A tyrosine on one strand of the target, a bacterial DUF2283 domain-containing protein, offered a binder both an aromatic ring and a hydroxyl, within a site that mixed hydrophobic and charged side chains.

Target sequence: MGLRIGRHNFSYVTYDPSSDVIYAKRDSAPSARREPTPEDHVWLFDIDDRFHGVALMEPRERLERDGAVYLTLPSGEQERVAGVEFAVRTDQTFSP

The starting design, a 63-residue minibinder, met this site with its first two helices and a loop.

Starting sequence: NLEVNKLIKRVYKIIKDEVKDSEKRKEYLVMLAGIIEAYPYSPNPISDEEALKMLKELLKIVQ

This is the structural model for those sequences.
């Protein structure tokens, strides 16, 4: 299971409900550069300066508030992030 | 670590809601994301203690 944002697919996806952060990358390689997005998420770029991931900040809160999570891509296009509802609901099944 | 992750959330909310300078907000978000990646996603992840230390330092900076 992964995230899809426009034509980008990220297979290395982790969600932590305590921080409410999804960290999603195309591969397991470390990021070399980070840059904030207009939505206050963070683009992740690899050593070759290719867009390879994203830190989606507060995805659960945004789903509850807005009904969706949006991300502007480095190309400038804003996309709805597919797969976020599944990721946060799966991790929210723990008992309080 | 629950304490680490709660601190990540607290720092992010301060950056988003209380830091007014656009350039400082960008700088602090980059710093926070670097800690997040170093903590659970690095091939050589930093310890809980180091993550807390870095987050507490950032918390002082953003306030």

All structures and changes in binding described here were computed, and none was checked by experiment. Each mutant was compared with the template, the best design up to that point.

## L32E/G34L/E37K

In the binder's second helix, Leu32 and Gly34 only grazed target Met57 and Arg34, respectively. Binder Glu37 hydrogen-bonded to target Tyr23 and Ser31 and formed salt bridges with target Lys25 and Arg34. The mutant ranked far worse and could not be placed reliably. A lysine facing positive side chains may have been repelled, although the other mutations could share the blame.

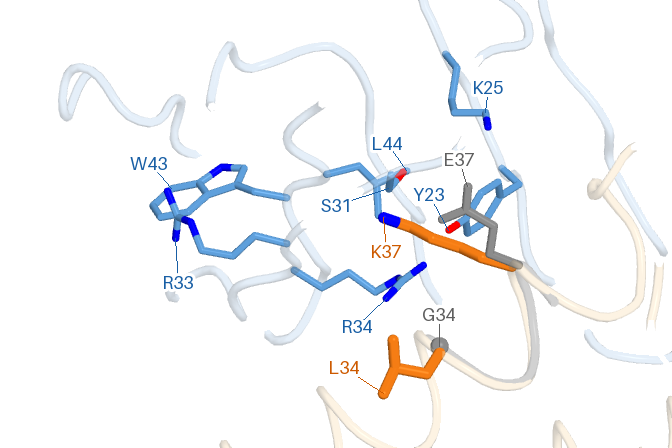
E37K and G34L, laid onto the template's pose near target Tyr23, Lys25 and Arg34, with old side chains gray, new ones orange and target residues blue. Each close-up shows one of several predicted models, with close polar atoms joined by dashes; a bond that most other predictions lack is treated as absent in the text.

## V30S/I36V

Binder Val30 rested against target Arg34 and Pro36, and binder Ile36 against target Val21 and Tyr23. Predicted affinity fell sharply. The serine only brushed its neighbors and the new valine kept no steady contact, suggesting that the smaller side chains gave up useful hydrophobic packing.

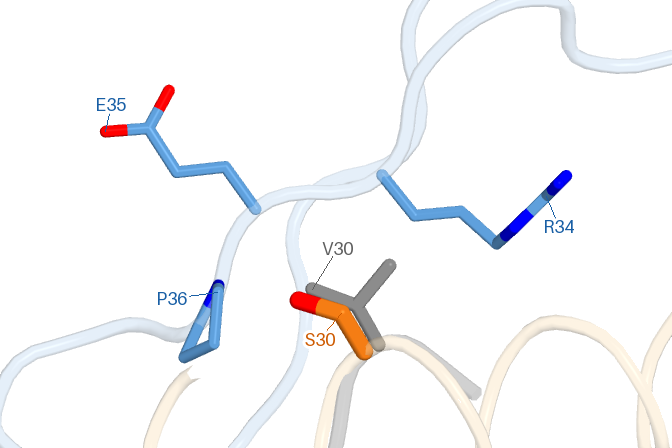
V30S beside target Arg34, Glu35 and Pro36.

## L29H/L32V

Binder Leu29 lay against target Asp40, while binder Leu32 hardly reached target Met57. The calculation strongly disfavored the pair. The histidine hydrogen-bonded to the backbone of target Asp40 and touched Met57, but the binder shifted, and its Asn5 lost hold of target Asp16 and Ser18. The local gain may have cost more elsewhere.

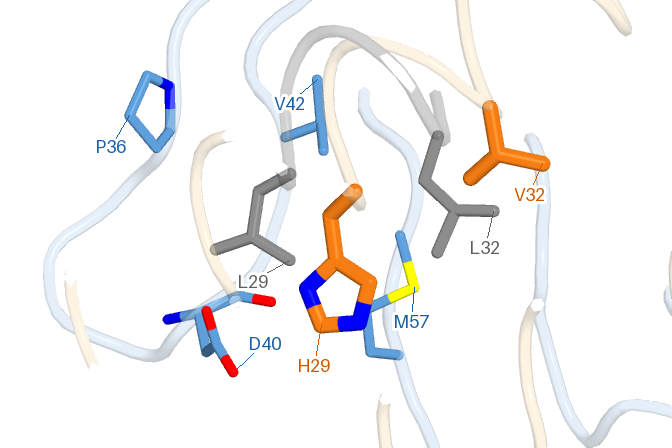
L29H and L32V near target Pro36, Asp40, Val42 and Met57.

## N5S

Asn5, in the binder's first helix, hydrogen-bonded to target Asp16 and also touched Ser18 and Ser19. This mutation was predicted to stabilize the complex, and the mutant became the template. Serine kept the hydrogen bond and both serine contacts, perhaps fitting more easily beside the target loop. Farther away, binder Ile36 traded target Tyr23 for Met57.

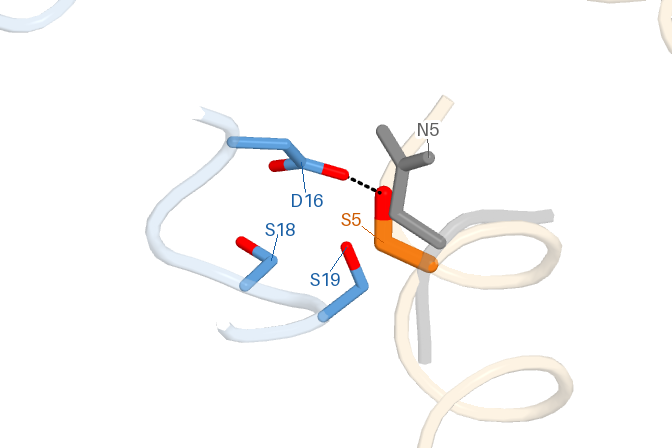
N5S beside target Asp16, Ser18 and Ser19.

## K16N/V30K/Y41W

Binder Lys16 formed a salt bridge with target Glu58, binder Val30 covered target Arg34 and Pro36, and Tyr41 in the binder's loop leaned on target Thr14 and Tyr23. Predicted binding was greatly reduced. The new lysine paired with target Glu35, and the tryptophan hydrogen-bonded to target Thr14 and reached Phe94. These gains apparently did not offset losses that included the Glu58 bridge and the valine's packing.

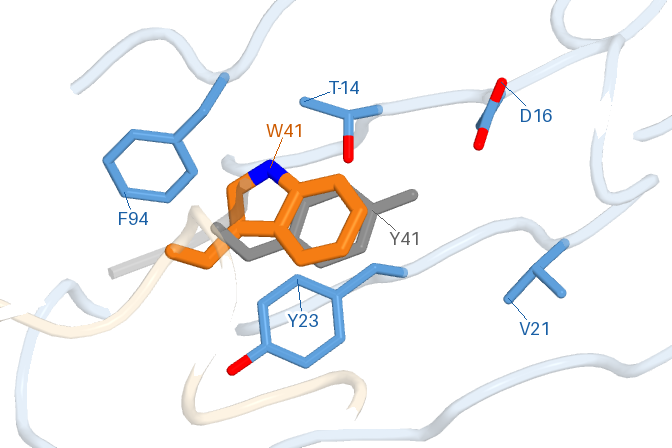
Y41W near target Thr14, Tyr23 and Phe94.

## L2H/S5H/L29N

Binder Leu2 skimmed target Ser18, binder Ser5 hydrogen-bonded to target Asp16, and binder Leu29 contacted target Pro36 and Asp40. The mutant ranked far worse, with no dependable bound arrangement. Crowding at position 5 or lost hydrophobic surface at position 29 could have contributed.

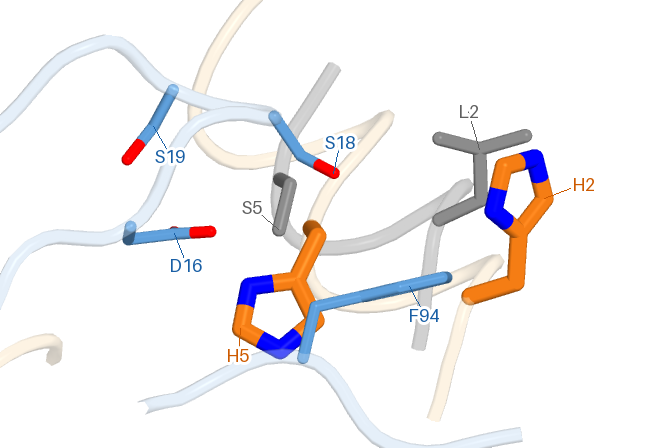
S5H and L2H near target Asp16, Ser18 and Ser19.

## K16R/E37W

Binder Lys16 paired with target Glu58, and binder Glu37 with target Lys25 and Arg34. These mutations were predicted to destabilize the complex severely, and no trustworthy placement emerged. Since arginine preserved the positive charge, the bulky, neutral tryptophan was the likelier cause, though it was not tested alone.

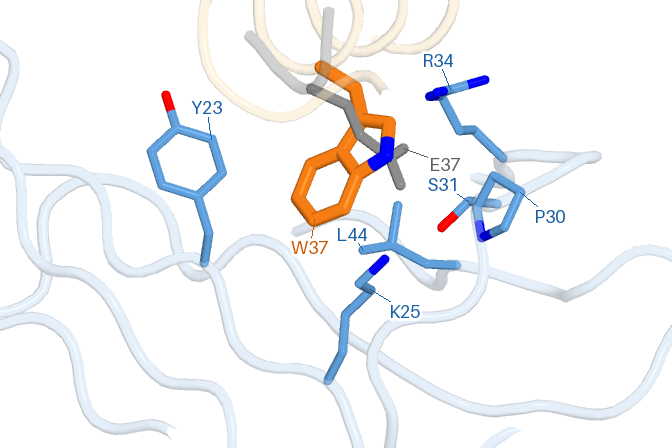
E37W near target Tyr23, Lys25, Ser31 and Arg34.

## V30Y

Binder Val30, seated against target Arg34 and Pro36, was now mutated alone. Predicted affinity fell steeply. Despite its size, tyrosine scarcely met either residue, and binder Glu37 lost its bridge to target Lys25. This spot seemed to suit a compact hydrophobic side chain.

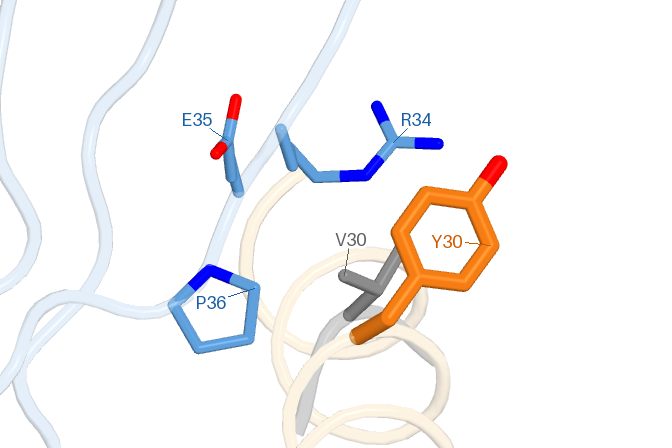
V30Y beside target Arg34, Glu35 and Pro36.

## I8L/Y12L/R25K

Binder Ile8 touched target Ser19, and binder Arg25 formed a salt bridge with target Asp40. Binder Tyr12 lay on target Met57 and Glu58 and hydrogen-bonded to target Arg62 and the Asp40 backbone. Predicted binding was essentially unchanged, so the template stayed. Both leucines preserved their predecessors' packing, and lysine kept the bridge. The tyrosine's hydrogen bonds disappeared, hinting that they added little.

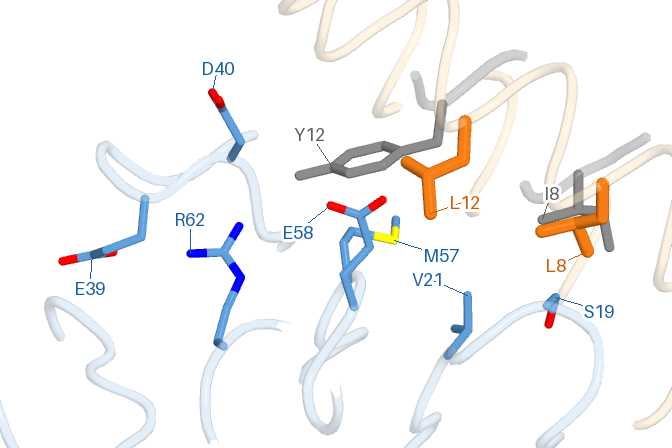
Y12L and I8L near target Ser19, Asp40, Met57 and Glu58.

## E37Y

Binder Glu37 made polar links to target Tyr23, Lys25, Ser31 and Arg34. Its replacement ranked worse. Tyrosine settled against target Tyr23, Pro30, Ser31 and Arg34 but formed no hydrogen bonds or salt bridges. Packing appeared to be a poor substitute for complementary charge here.

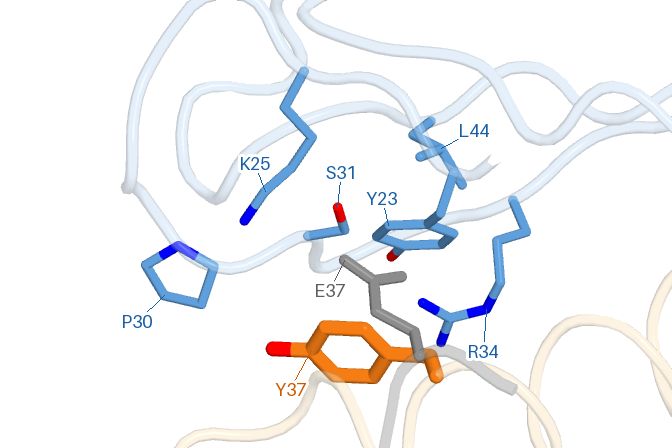
E37Y among target Tyr23, Pro30, Ser31 and Arg34.

## K9Q/E37N/Y41L

Binder Lys9 touched target Ser19, binder Glu37 held its polar network, and binder Tyr41 met target Thr14 and Tyr23. The combination was strongly disfavored and yielded no convincing bound model. Asparagine was polar but uncharged, so lost salt bridges were one plausible cause, alongside the missing aromatic ring.

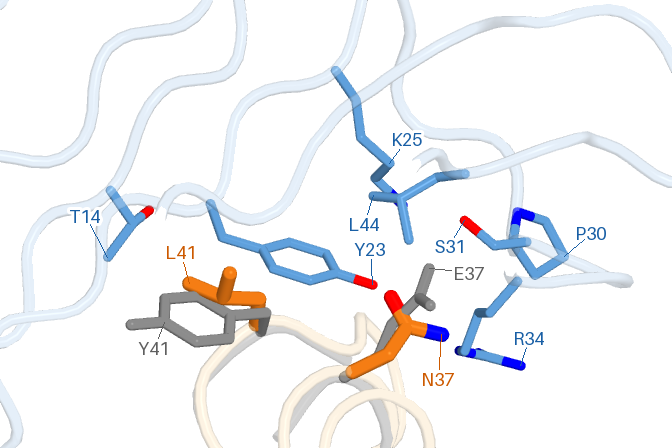
E37N and Y41L near target Thr14, Tyr23, Lys25 and Arg34.

## Y12F/G34E

Binder Tyr12 hydrogen-bonded to target Arg62 and the Asp40 backbone, while binder Gly34 made only marginal contact with target Arg34. Predicted affinity rose, and both mutations entered the template. Phenylalanine lay against target Asp40, Met57 and Glu58 without hydrogen bonds. The glutamate ran alongside target Arg34 and formed a salt bridge with it, a plausible source of the gain, although G34E was never introduced alone.

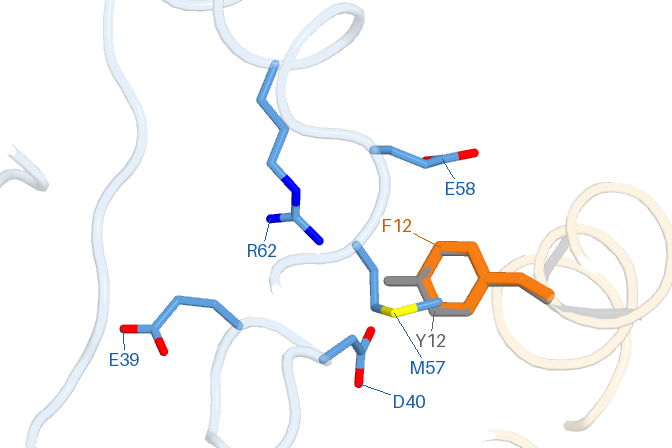
Y12F near target Asp40, Met57, Glu58 and Arg62.

## R25K/A33V/P40G

In the binder's second helix, Arg25 paired with target Asp40, Ala33 touched target Val42, and Pro40 had no lasting target contact. Predicted binding improved, and all three mutations were carried forward. Lysine retained the bridge, valine reached target Ala55 as well as Val42, and glycine stayed clear of the target. Fuller hydrophobic packing or a more relaxed helix end could have helped.

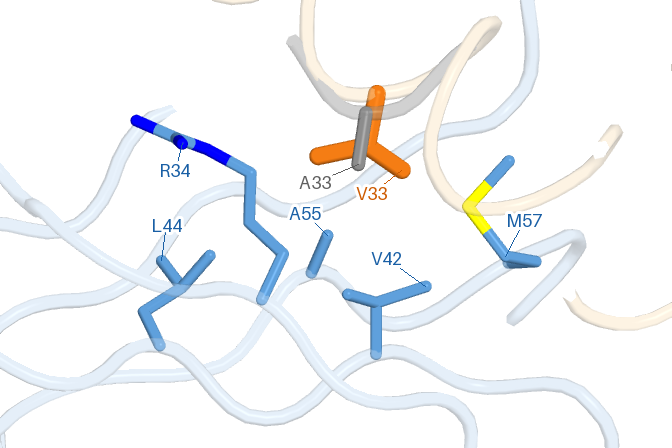
A33V near target Val42, Leu44, Ala55 and Met57.

## F12Y

Binder Phe12, resting on target Asp40, Met57 and Glu58, regained its hydroxyl. The mutant ranked about the same, and the template kept phenylalanine. The hydrogen bonds to target Arg62 and the Asp40 backbone returned, perhaps only repaying the cost of removing water from the hydroxyl. This pointed to G34E as the source of the earlier gain from Y12F/G34E.

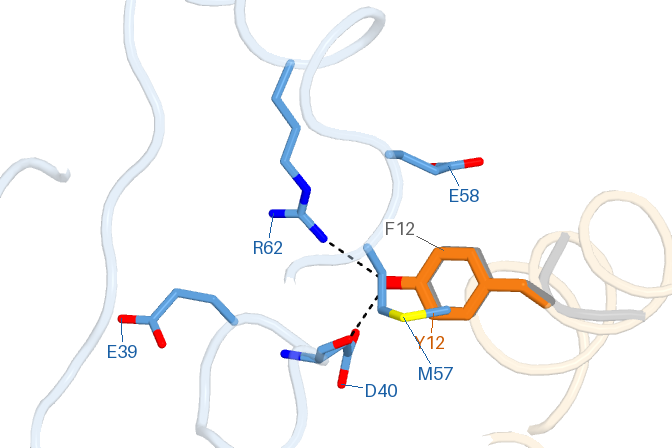
F12Y near target Asp40, Met57, Glu58 and Arg62.

## K26I/E37L

Binder Lys26 leaned on target Pro36, while binder Glu37 hydrogen-bonded to target Tyr23 and paired with Arg34. Predicted binding was much reduced, and the binder's position became uncertain. Leucine could supply neither polar interaction, a likely penalty, though K26I may have added to it.

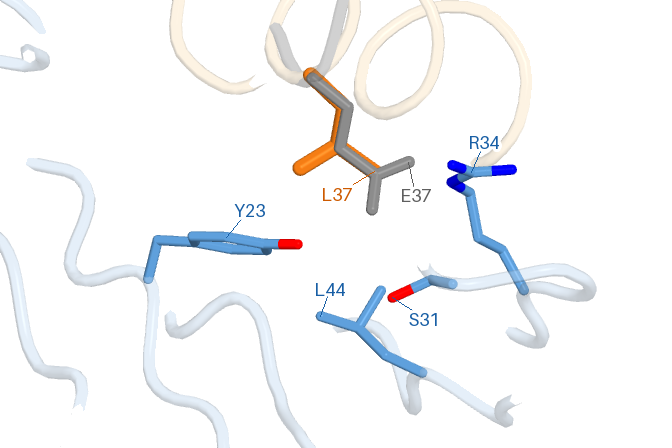
E37L near target Tyr23, Ser31, Arg34 and Leu44.

## K6L/G40A/M54Q

Binder Lys6 only brushed target Ser18, and binder Gly40 and Met54, the latter in the third helix, had no steady target contact. Predicted affinity stayed about level, and the template was retained. The replacements were equally peripheral, which probably explained their tolerance.

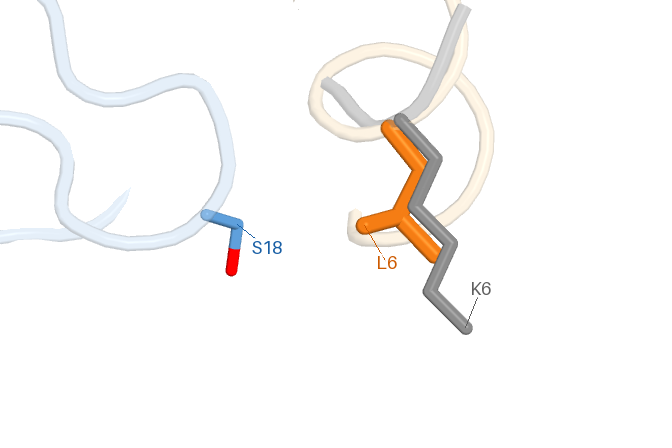
K6L beside target Ser18.

## S5N/F12Y/G40P

These mutations restored starting residues. Binder Ser5 hydrogen-bonded to target Asp16, binder Phe12 met target Asp40, Met57 and Glu58, and binder Gly40 had no partner. The mutant ranked worse and was set aside. Asparagine kept the Asp16 bond and tyrosine recovered its hydrogen bonds, so these contacts did not explain the decline. Because F12Y alone had been neutral, S5N, G40P or both were probably responsible.

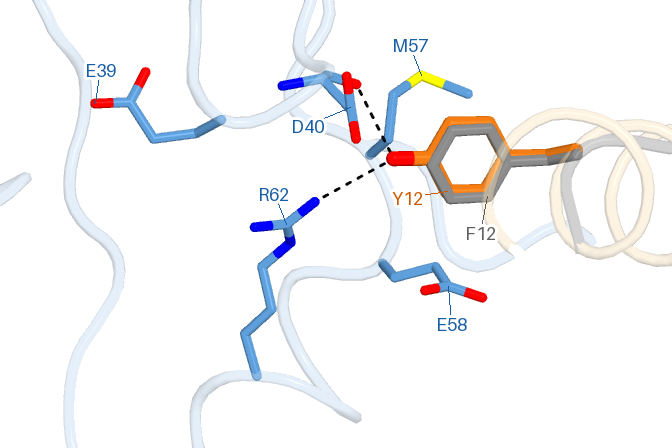
F12Y beside target Glu39, Asp40, Met57, Glu58 and Arg62.

## The resulting design and its lessons

The best design carried N5S/Y12F/R25K/A33V/G34E/P40G. It ranked far better than the start, with a confidently predicted interface.

Final sequence: NLEVSKLIKRVFKIIKDEVKDSEKKKEYLVMLVEIIEAYGYSPNPISDEEALKMLKELLKIVQ

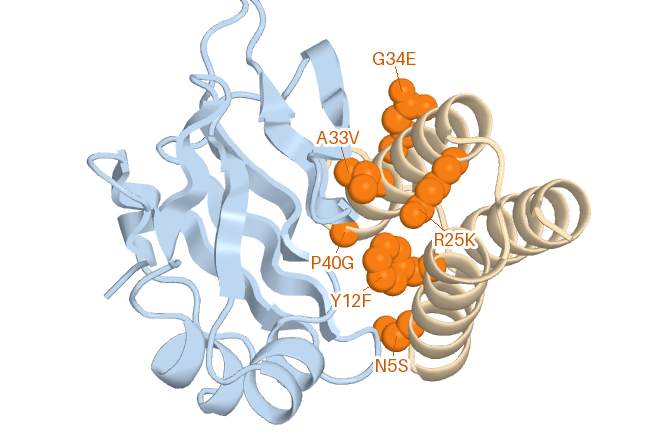
The final complex, with the target pale blue, the binder pale orange and side chains that differ from the start as orange spheres.

The predictions favored glutamates at binder positions 34 and 37, both pairing with target Arg34 and the latter also hydrogen-bonding to target Tyr23. Every mutant that replaced binder Glu37 ranked lower. Along the same helix they favored aliphatic side chains: leucine at 29, valine at 30 against target Pro36, and valine at 33 over target Val42 and Ala55, although only position 30 among these was tested alone.

In the binder's first helix, the calculation preferred a small hydrogen-bonding serine at 5, facing target Asp16, and accepted hydrophobic packing at 12, on target Met57, without a hydroxyl. The best design also kept binder Lys13 and Lys16 opposite target Glu58, binder Lys25 opposite target Asp40, and binder Tyr41 against target Thr14 and Tyr23, though their separate contributions were not established. The predictions argued against removing the negative charge at 37, putting bulky or polar side chains at 30, and trading established packing for new polar contacts.